Interviewer: This site mixes sheet strands, whose backbones need hydrogen-bond partners, with greasy patches and charged side chains. How does one minibinder satisfy them all? The target is an acyl-CoA thioesterase from the Terrabacteria group.

Target sequence: MKAYFEYRHRVTFADTNLVGNVYFTNYLSWQGTCRELFLAEKAPKTVARLNGDLALVTSSCSCEFFSELYALDTVSVRMSLVGMDFSQITMGFEYYRITDGRPGSWRAVSRPSRAR

Starting binder: EDEEVSEEDEAALRALIARARANGDGGVPVGVTTMKFEIIAKNPDALAKLLRELFSLLPELRPPGESEDDVSARRERVIEKLDKLLN

Predicted complex (target, then binder):
């Protein structure tokens, strides 16, 4: 049974460096989008309060990466609530490459080894 | 000043990594991130409403390594504390 909020993103060339892999900062952008969509769809009262009597201030982040994403991959970003108490919320995000429609076609397009 | 790395935080991250690595359903695991937020609330009512709204969604956003019973017990405990805070 699924226990997460999902946002799917098609990786674009703008998300990648010239070498072809995704810039790390894009993972942060995608999780931000996932979080915002979650709040808008499931917690709109919280969204309304974030302009007034509530603030969520980033205090730390962590990451662990197992493999790369390339242009034209589809990534499924899955948010869950990892920890929560009266003073802190920790959101967790899992990233999956979806293999349901296309292989990562840019990685299949041969990229010559760089001299440097 | 590295006190924010708690045993609970480490265990939660490790559980998230393990869930991601084991879950091949619907895709190939690529990685995980966590983001921790401090809650700044002008008053207890604002805090309580935030927590009630988010905790009501815990079954849909279940933490890795927790059963539905564990999530429900934690939700109930937090709601009880929130009721005491508001009363």
């Amino acid at each position: 049974m699924k226990a997460y909020f999902e946002y799917r993103h098609r990786v674009t060339f703008a998300d990648t460096n010239l070498v072809g892999n995704v810039y790390f900062t894009n993972y942060l952008s995608w999780q931000g989008t996932c979080r915002e969509l979650f709040l808008a769809e499931k917690a709109p009262k919280t969204v309304a309060r974030l302009n007034g009597d509530l603030a969520l201030v980033t205090s730390s982040c962590s990451c662990e990466f197992f493999s790369e994403l390339y242009a034209l991959d589809t990534v499924s970003v899955r948010m869950s609530l990892v920890g929560m108490d009266f003073s802190q919320i920790t959101m967790g995000f899992e990233y999956y490459r979806i293999t349901d429609g296309r292989p990562g076609s840019w990685r299949a397009v041969s990229r010559p080894s760089r001299a440097r | 000043e590295d006190e924010e790395v708690s045993e609970e935080d480490e265990a939660a991250l490790r559980a998230l990594i393990a869930r991601a690595r084991a879950n091949g359903d619907g895709g190939v695991p690529v990685g995980v991130t966590t983001m921790k937020f401090e809650i700044i609330a002008k008053n207890p009512d604002a805090l309580a409403k935030l927590l009630r709204e988010l905790f009501s969604l815990l079954p849909e956003l279940r933490p890795p390594g927790e059963s539905e019973d564990d999530v429900s017990a934690r939700r109930e405990r937090v709601i009880e504390k929130l009721d005491k805070l508001l009363n």

Designer: It offers a long strand and flanking helices. Every structure and binding effect here is computed, not measured. Each variant mutates the template, meaning the best binder so far.

Interviewer: Are Pro63 to Leu and Leu82 to Val likely to make the binder stickier?

Designer: No, likely about the same, so the template stays. Position 63 gives up target Leu81 and Val82, and position 82 leaves target Phe86, suggesting that those contacts are dispensable.

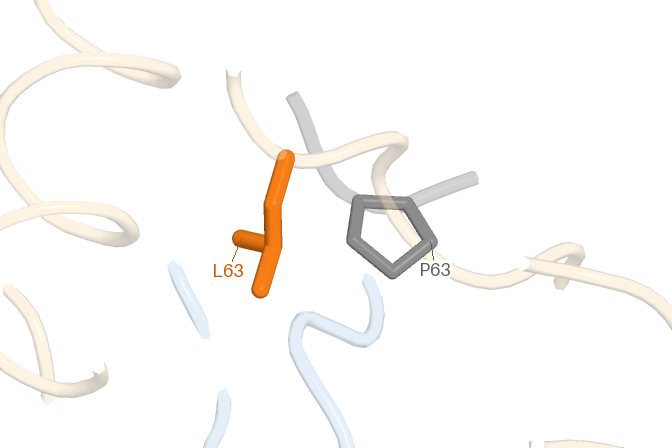
Pro63 to Leu, with the old binder overlaid on the new pose, the old side chain gray and the new orange; target residues, blue elsewhere, are too distant to draw. Here and below, any dashes link polar atoms that lie close in one sampled model; a bond that most other predictions lack is treated as absent in the text.

Interviewer: Would a variant with Glu38 to Gln and Arg74 to Lys lose grip?

Designer: Yes, its predicted grip loosens. Binder Gln38 keeps the backbone bond to target Val57 but drops glutamate's contacts with target Ser59 and Gln88. Position 74 loses a glancing touch on target Met84. Neither loss can be singled out as the cause.

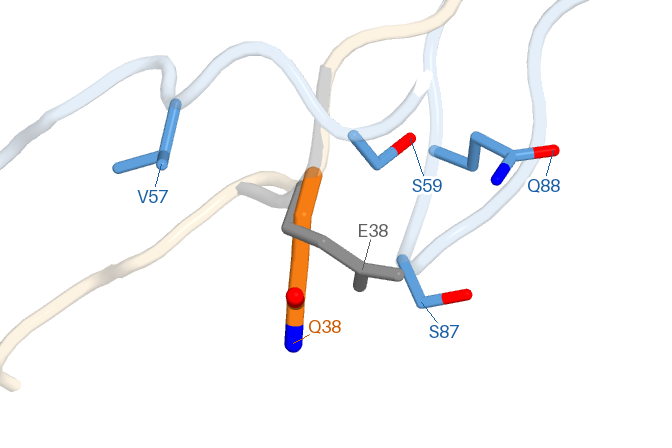
Glu38 to Gln, beside target Val57, Ser59, Ser87 and Gln88.

Interviewer: So if I introduce Glu38 to Arg, does binding go down?

Designer: No, predicted binding goes up, and this becomes the template. Arginine also keeps the bond to target Val57 while leaving Ser59 and Gln88, so those two contacts appear unnecessary. The charge reversal may help, but the contacts don't explain the gain.

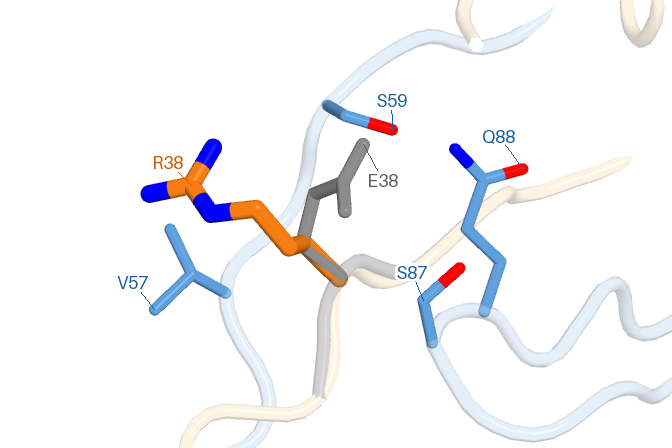
Glu38 to Arg, beside target Val57, Ser59, Ser87 and Gln88.

Interviewer: Does the Val5 to Met variant bind more tightly than the template?

Designer: No, far less tightly in the prediction. Valine grazes target Gln88, whereas methionine lies against target Phe66, and binder Ile17 loses target Glu64 and Phe66. I infer that the first helix shifts out of place.

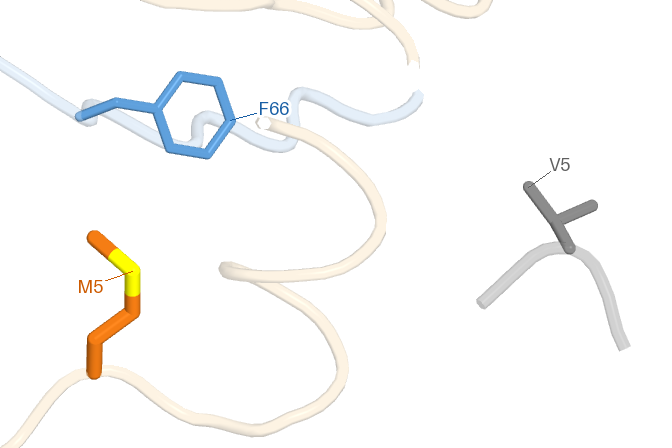
Val5 to Met near target Phe66, with the old binder overlaid on the new pose.

Interviewer: Are Thr33 to Ile and Met35 to Gln likely to make it stickier?

Designer: No, likely less sticky. Binder Ile33 gains target Phe65 but forfeits threonine's hydrogen bonds to target Gln31 and Tyr95. Binder Gln35 hydrogen-bonds to target Gln31 and Thr58 but loses methionine's contact with target Cys61. Burying an amide may cost more than those bonds repay, though either mutation could be responsible.

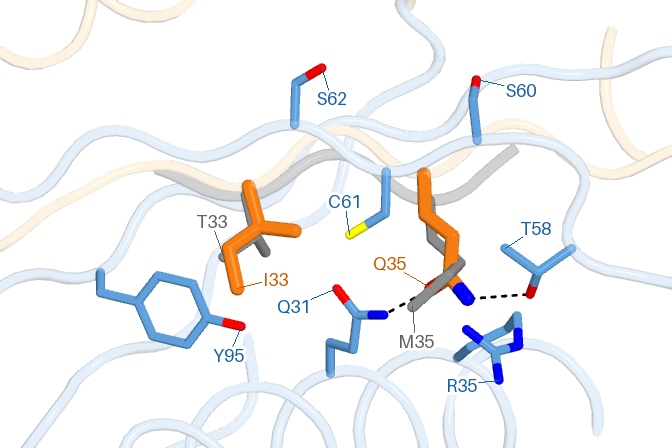
Thr33 to Ile and Met35 to Gln, among target Gln31, Thr58, Cys61 and Tyr95.

Interviewer: With Ala46 to Thr and Pro63 to Asp, would it lose grip?

Designer: Yes, its grip is expected to loosen. Binder Ala46, in the second helix, nestles against target Asp53 and Leu54. Threonine holds neither, perhaps because its branched side chain fits poorly. Position 63 also loses its light contact with target Leu81 and Val82.

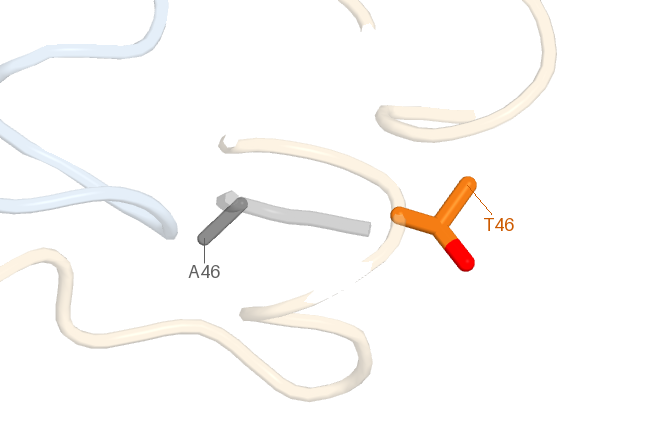
Ala46 to Thr, with the old binder overlaid on the new pose and no target residue close enough to draw.

Interviewer: If I introduce Leu61 to Glu, does binding go down?

Designer: Yes, predicted binding drops sharply. From the loop after the second helix, leucine sits among target Tyr4, Phe5, Phe38, Met79, Ser80 and Leu81, and bonds to that last residue's backbone. Glutamate keeps none of this, presumably because such an oily pocket cannot compensate for burying a charge.

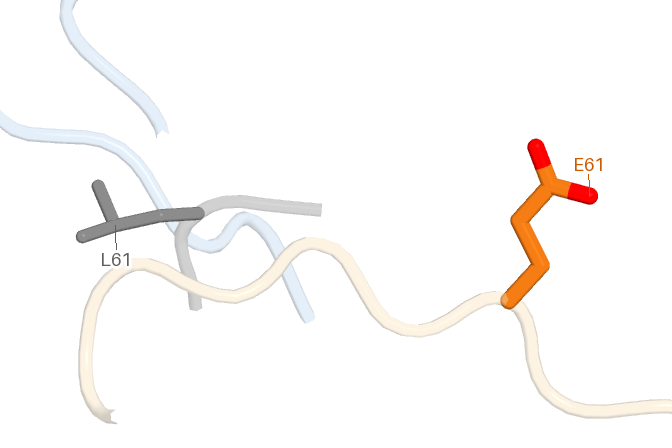
Leu61 to Glu, with the old binder overlaid on the new pose and no target residue within drawing range.

Interviewer: Does the variant with Gly24 to Pro and Thr33 to Ile bind more tightly?

Designer: Yes, it is predicted to, and both mutations join Arg38 in the template. Binder Ile33 trades threonine's side-chain hydrogen bonds and its contact with target Cys63 for target Tyr27 and Phe65, while staying against Tyr95. Those rings plausibly suit a hydrocarbon. Binder Pro24 newly brushes target Tyr96 and may stiffen its loop. The credit can't be divided, but Gln35 now looks the likelier liability in the earlier pairing.

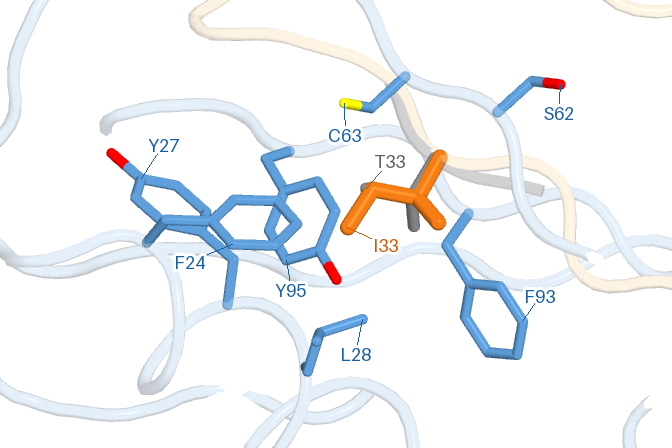
Thr33 to Ile, among target Phe24, Tyr27, Leu28, Phe93 and Tyr95.

Interviewer: Are Leu61 to Tyr and Pro63 to Ala likely to make it stickier?

Designer: No, likely far less sticky. Binder Tyr61 loses all of leucine's pocket contacts, and Ala63 lets go of target Leu81 and Val82. Since position 63 sheds those harmlessly in the first variant, I suspect the bulky ring.

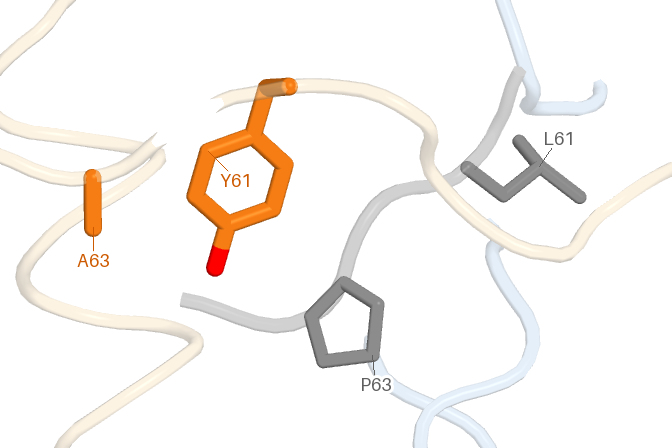
Leu61 to Tyr and Pro63 to Ala, with the old binder overlaid on the new pose and no target residue near enough to show.

Interviewer: Would a variant with Val5 to Phe and Leu61 to Tyr lose grip?

Designer: Yes, its modelled grip loosens greatly. Position 5 has no lasting target contact before or after, while tyrosine again fails to occupy the pocket. That points toward position 61 without clearing the phenylalanine.

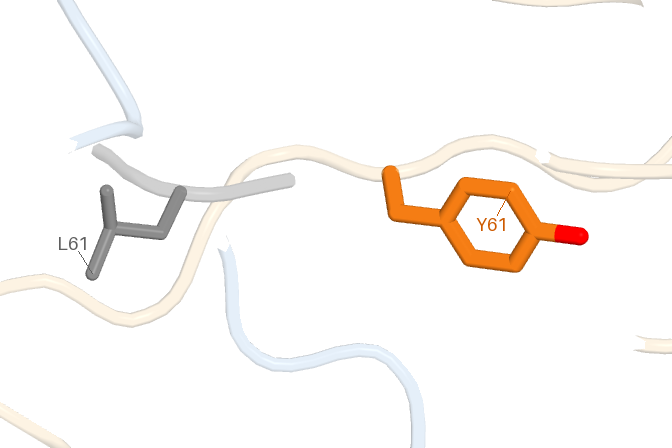
Leu61 to Tyr, with the old binder overlaid on the new pose and no target residue in range.

Interviewer: So with Leu61 to Asn and Pro64 to Val, does binding go down?

Designer: Yes, computed binding falls steeply. Binder Asn61 keeps the backbone bond to target Leu81 but none of the packing, and position 64 loses faint contacts with target Ser80 and Val82. Apparently that bond alone is not enough.

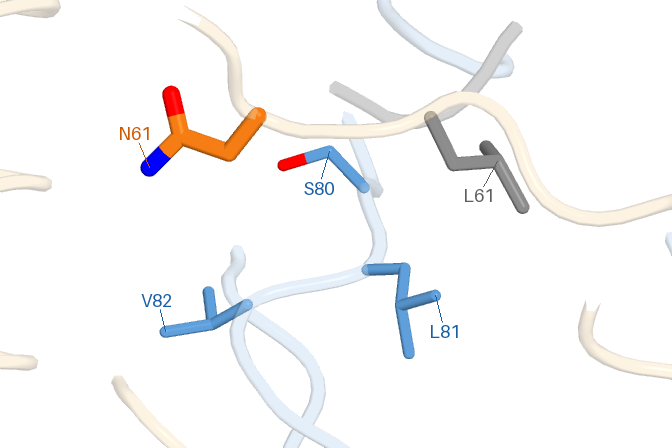
Leu61 to Asn near target Ser80, Leu81 and Val82, with the old binder overlaid on the new pose.

Interviewer: Does the Lys81 to Arg variant bind more tightly than the template?

Designer: No, less tightly, as modelled. In the third helix, lysine has no stable target partner, whereas arginine reaches target Phe86. Binder Leu85 gains that ring too, and binder Leu47 loses it. These exchanges don't clearly explain the decline.

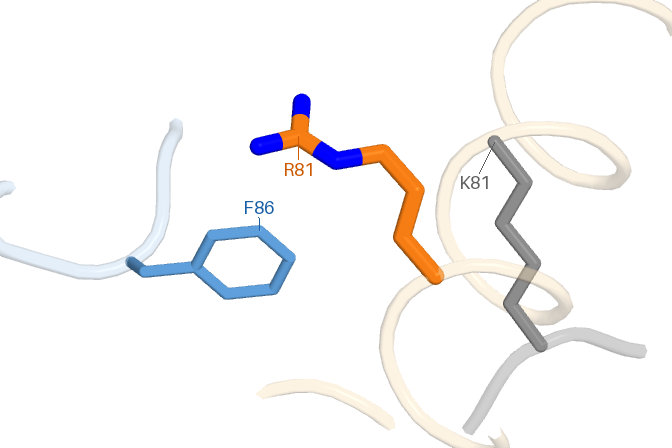
Lys81 to Arg, beside target Phe86.

Interviewer: Are Ala20 to His and Phe55 to Leu likely to make it stickier?

Designer: No, likely less sticky. In the first helix, alanine meets only target Glu94, while histidine adds target Phe66, Tyr95 and Tyr96 and forms hydrogen bonds. Binder Leu55 retains phenylalanine's contact with target Met84. Histidine may be costly to bury, or the smaller leucine may support the second helix less well.

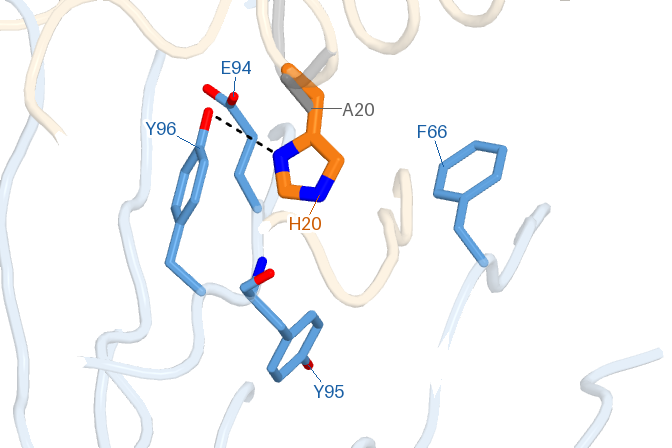
Ala20 to His, among target Phe66, Glu94, Tyr95 and Tyr96.

Interviewer: If the Lys42 to Pro variant were made, would it lose grip?

Designer: Yes, its predicted grip weakens. Just past the binder's strand, lysine hydrogen-bonds to the backbones of target Gly52 and Asp53. Proline still touches Asp53 but makes neither bond, probably because it has no hydrogen-bond donor.

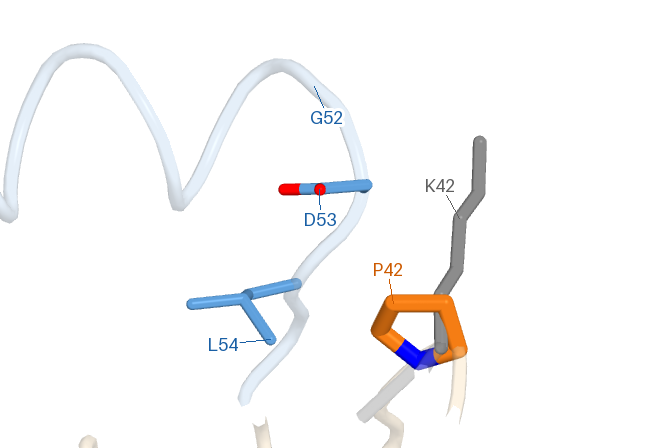
Lys42 to Pro, beside target Gly52, Asp53 and Leu54.

Interviewer: If I introduce Val28 to Lys and Asn43 to Tyr, does binding go down?

Designer: Yes, a large drop is predicted. Binder Val28 starts the strand, resting against target Arg97 and pairing with its backbone. Lysine only skims target Tyr96, while binder Tyr43 makes fuller contact with target Asp53 than asparagine does. Losing valine's fit may matter, possibly compounded by repulsion between lysine and arginine.

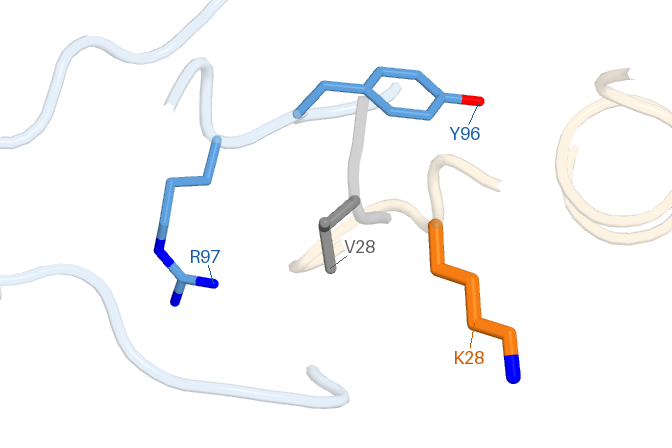
Val28 to Lys, beside target Tyr96 and Arg97.

Interviewer: Does the variant with Glu60 to Pro and Leu61 to Tyr bind more tightly?

Designer: No, it is expected to bind far less tightly. Binder Pro60 touches target Ala3 but loses glutamate's backbone bond to target Tyr4, and tyrosine once more misses the pocket. Both could contribute.

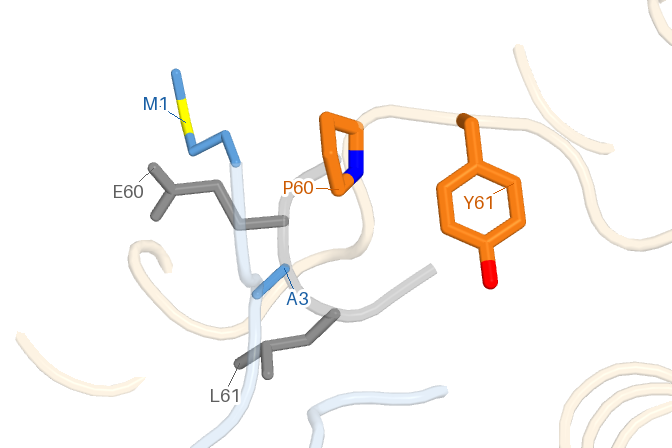
Glu60 to Pro and Leu61 to Tyr near target Met1 and Ala3, with the old binder overlaid on the new pose.

Interviewer: Are Leu16 to Lys and Val28 to Ala likely to make it stickier?

Designer: No, likely much less sticky. Binder Lys16 abandons leucine's seat on target Gly92 and Glu94, and its neighbor Ile17 leaves target Glu64 and Phe66. Binder Ala28 keeps the backbone bond to target Arg97 without valine's packing. Lost nonpolar contact at either site could be the cause.

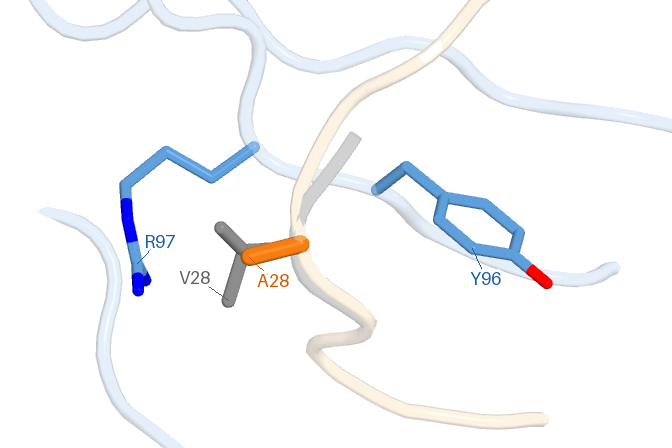
Val28 to Ala, beside target Tyr96 and Arg97.

Interviewer: Which design comes out best overall?

Designer: The template carrying Gly24 to Pro, Thr33 to Ile and Glu38 to Arg. It is predicted to bind far better than the start, with a confidently modelled interface.

Its sequence: EDEEVSEEDEAALRALIARARANPDGGVPVGVITMKFRIIAKNPDALAKLLRELFSLLPELRPPGESEDDVSARRERVIEKLDKLLN

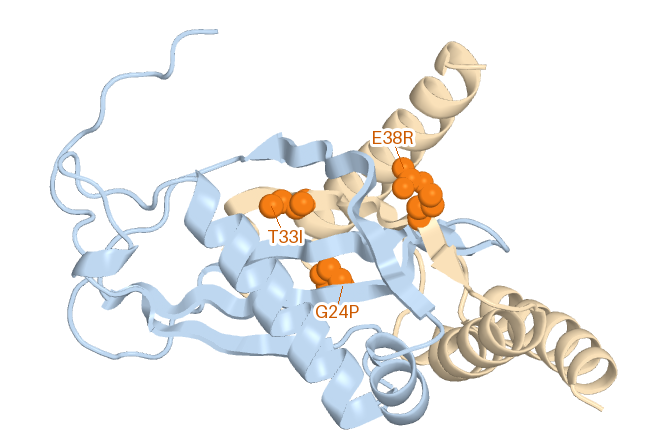
The whole final complex, target pale blue and binder pale orange, with the mutated Pro24, Ile33 and Arg38 side chains as orange spheres.

Interviewer: What does this target want from a binder?

Designer: The predictions favor backbone pairing along the binder from Val28 to Lys42, with valine against target Arg97 and a hydrogen-bond donor kept at 42. Along that strand they favor nonpolar Ile33, accompanied by Pro24 in the preceding loop, probably methionine at 35, and arginine at 38 for reasons the contacts leave open. The clearest preference is for binder Leu61 in the pocket around target Phe5, Phe38 and Leu81: every variant with a charged, polar or aromatic replacement fares far worse.

The predictions also disfavor methionine at binder position 5, proline at 42 and arginine at 81. Less certainly, because those mutations come in pairs, they favor keeping the binder's nonpolar Leu16 and small Ala20 and Ala46. Extra contacts alone don't ensure better predicted binding, so the safer course is to preserve the backbone pairing and the snug nonpolar fits.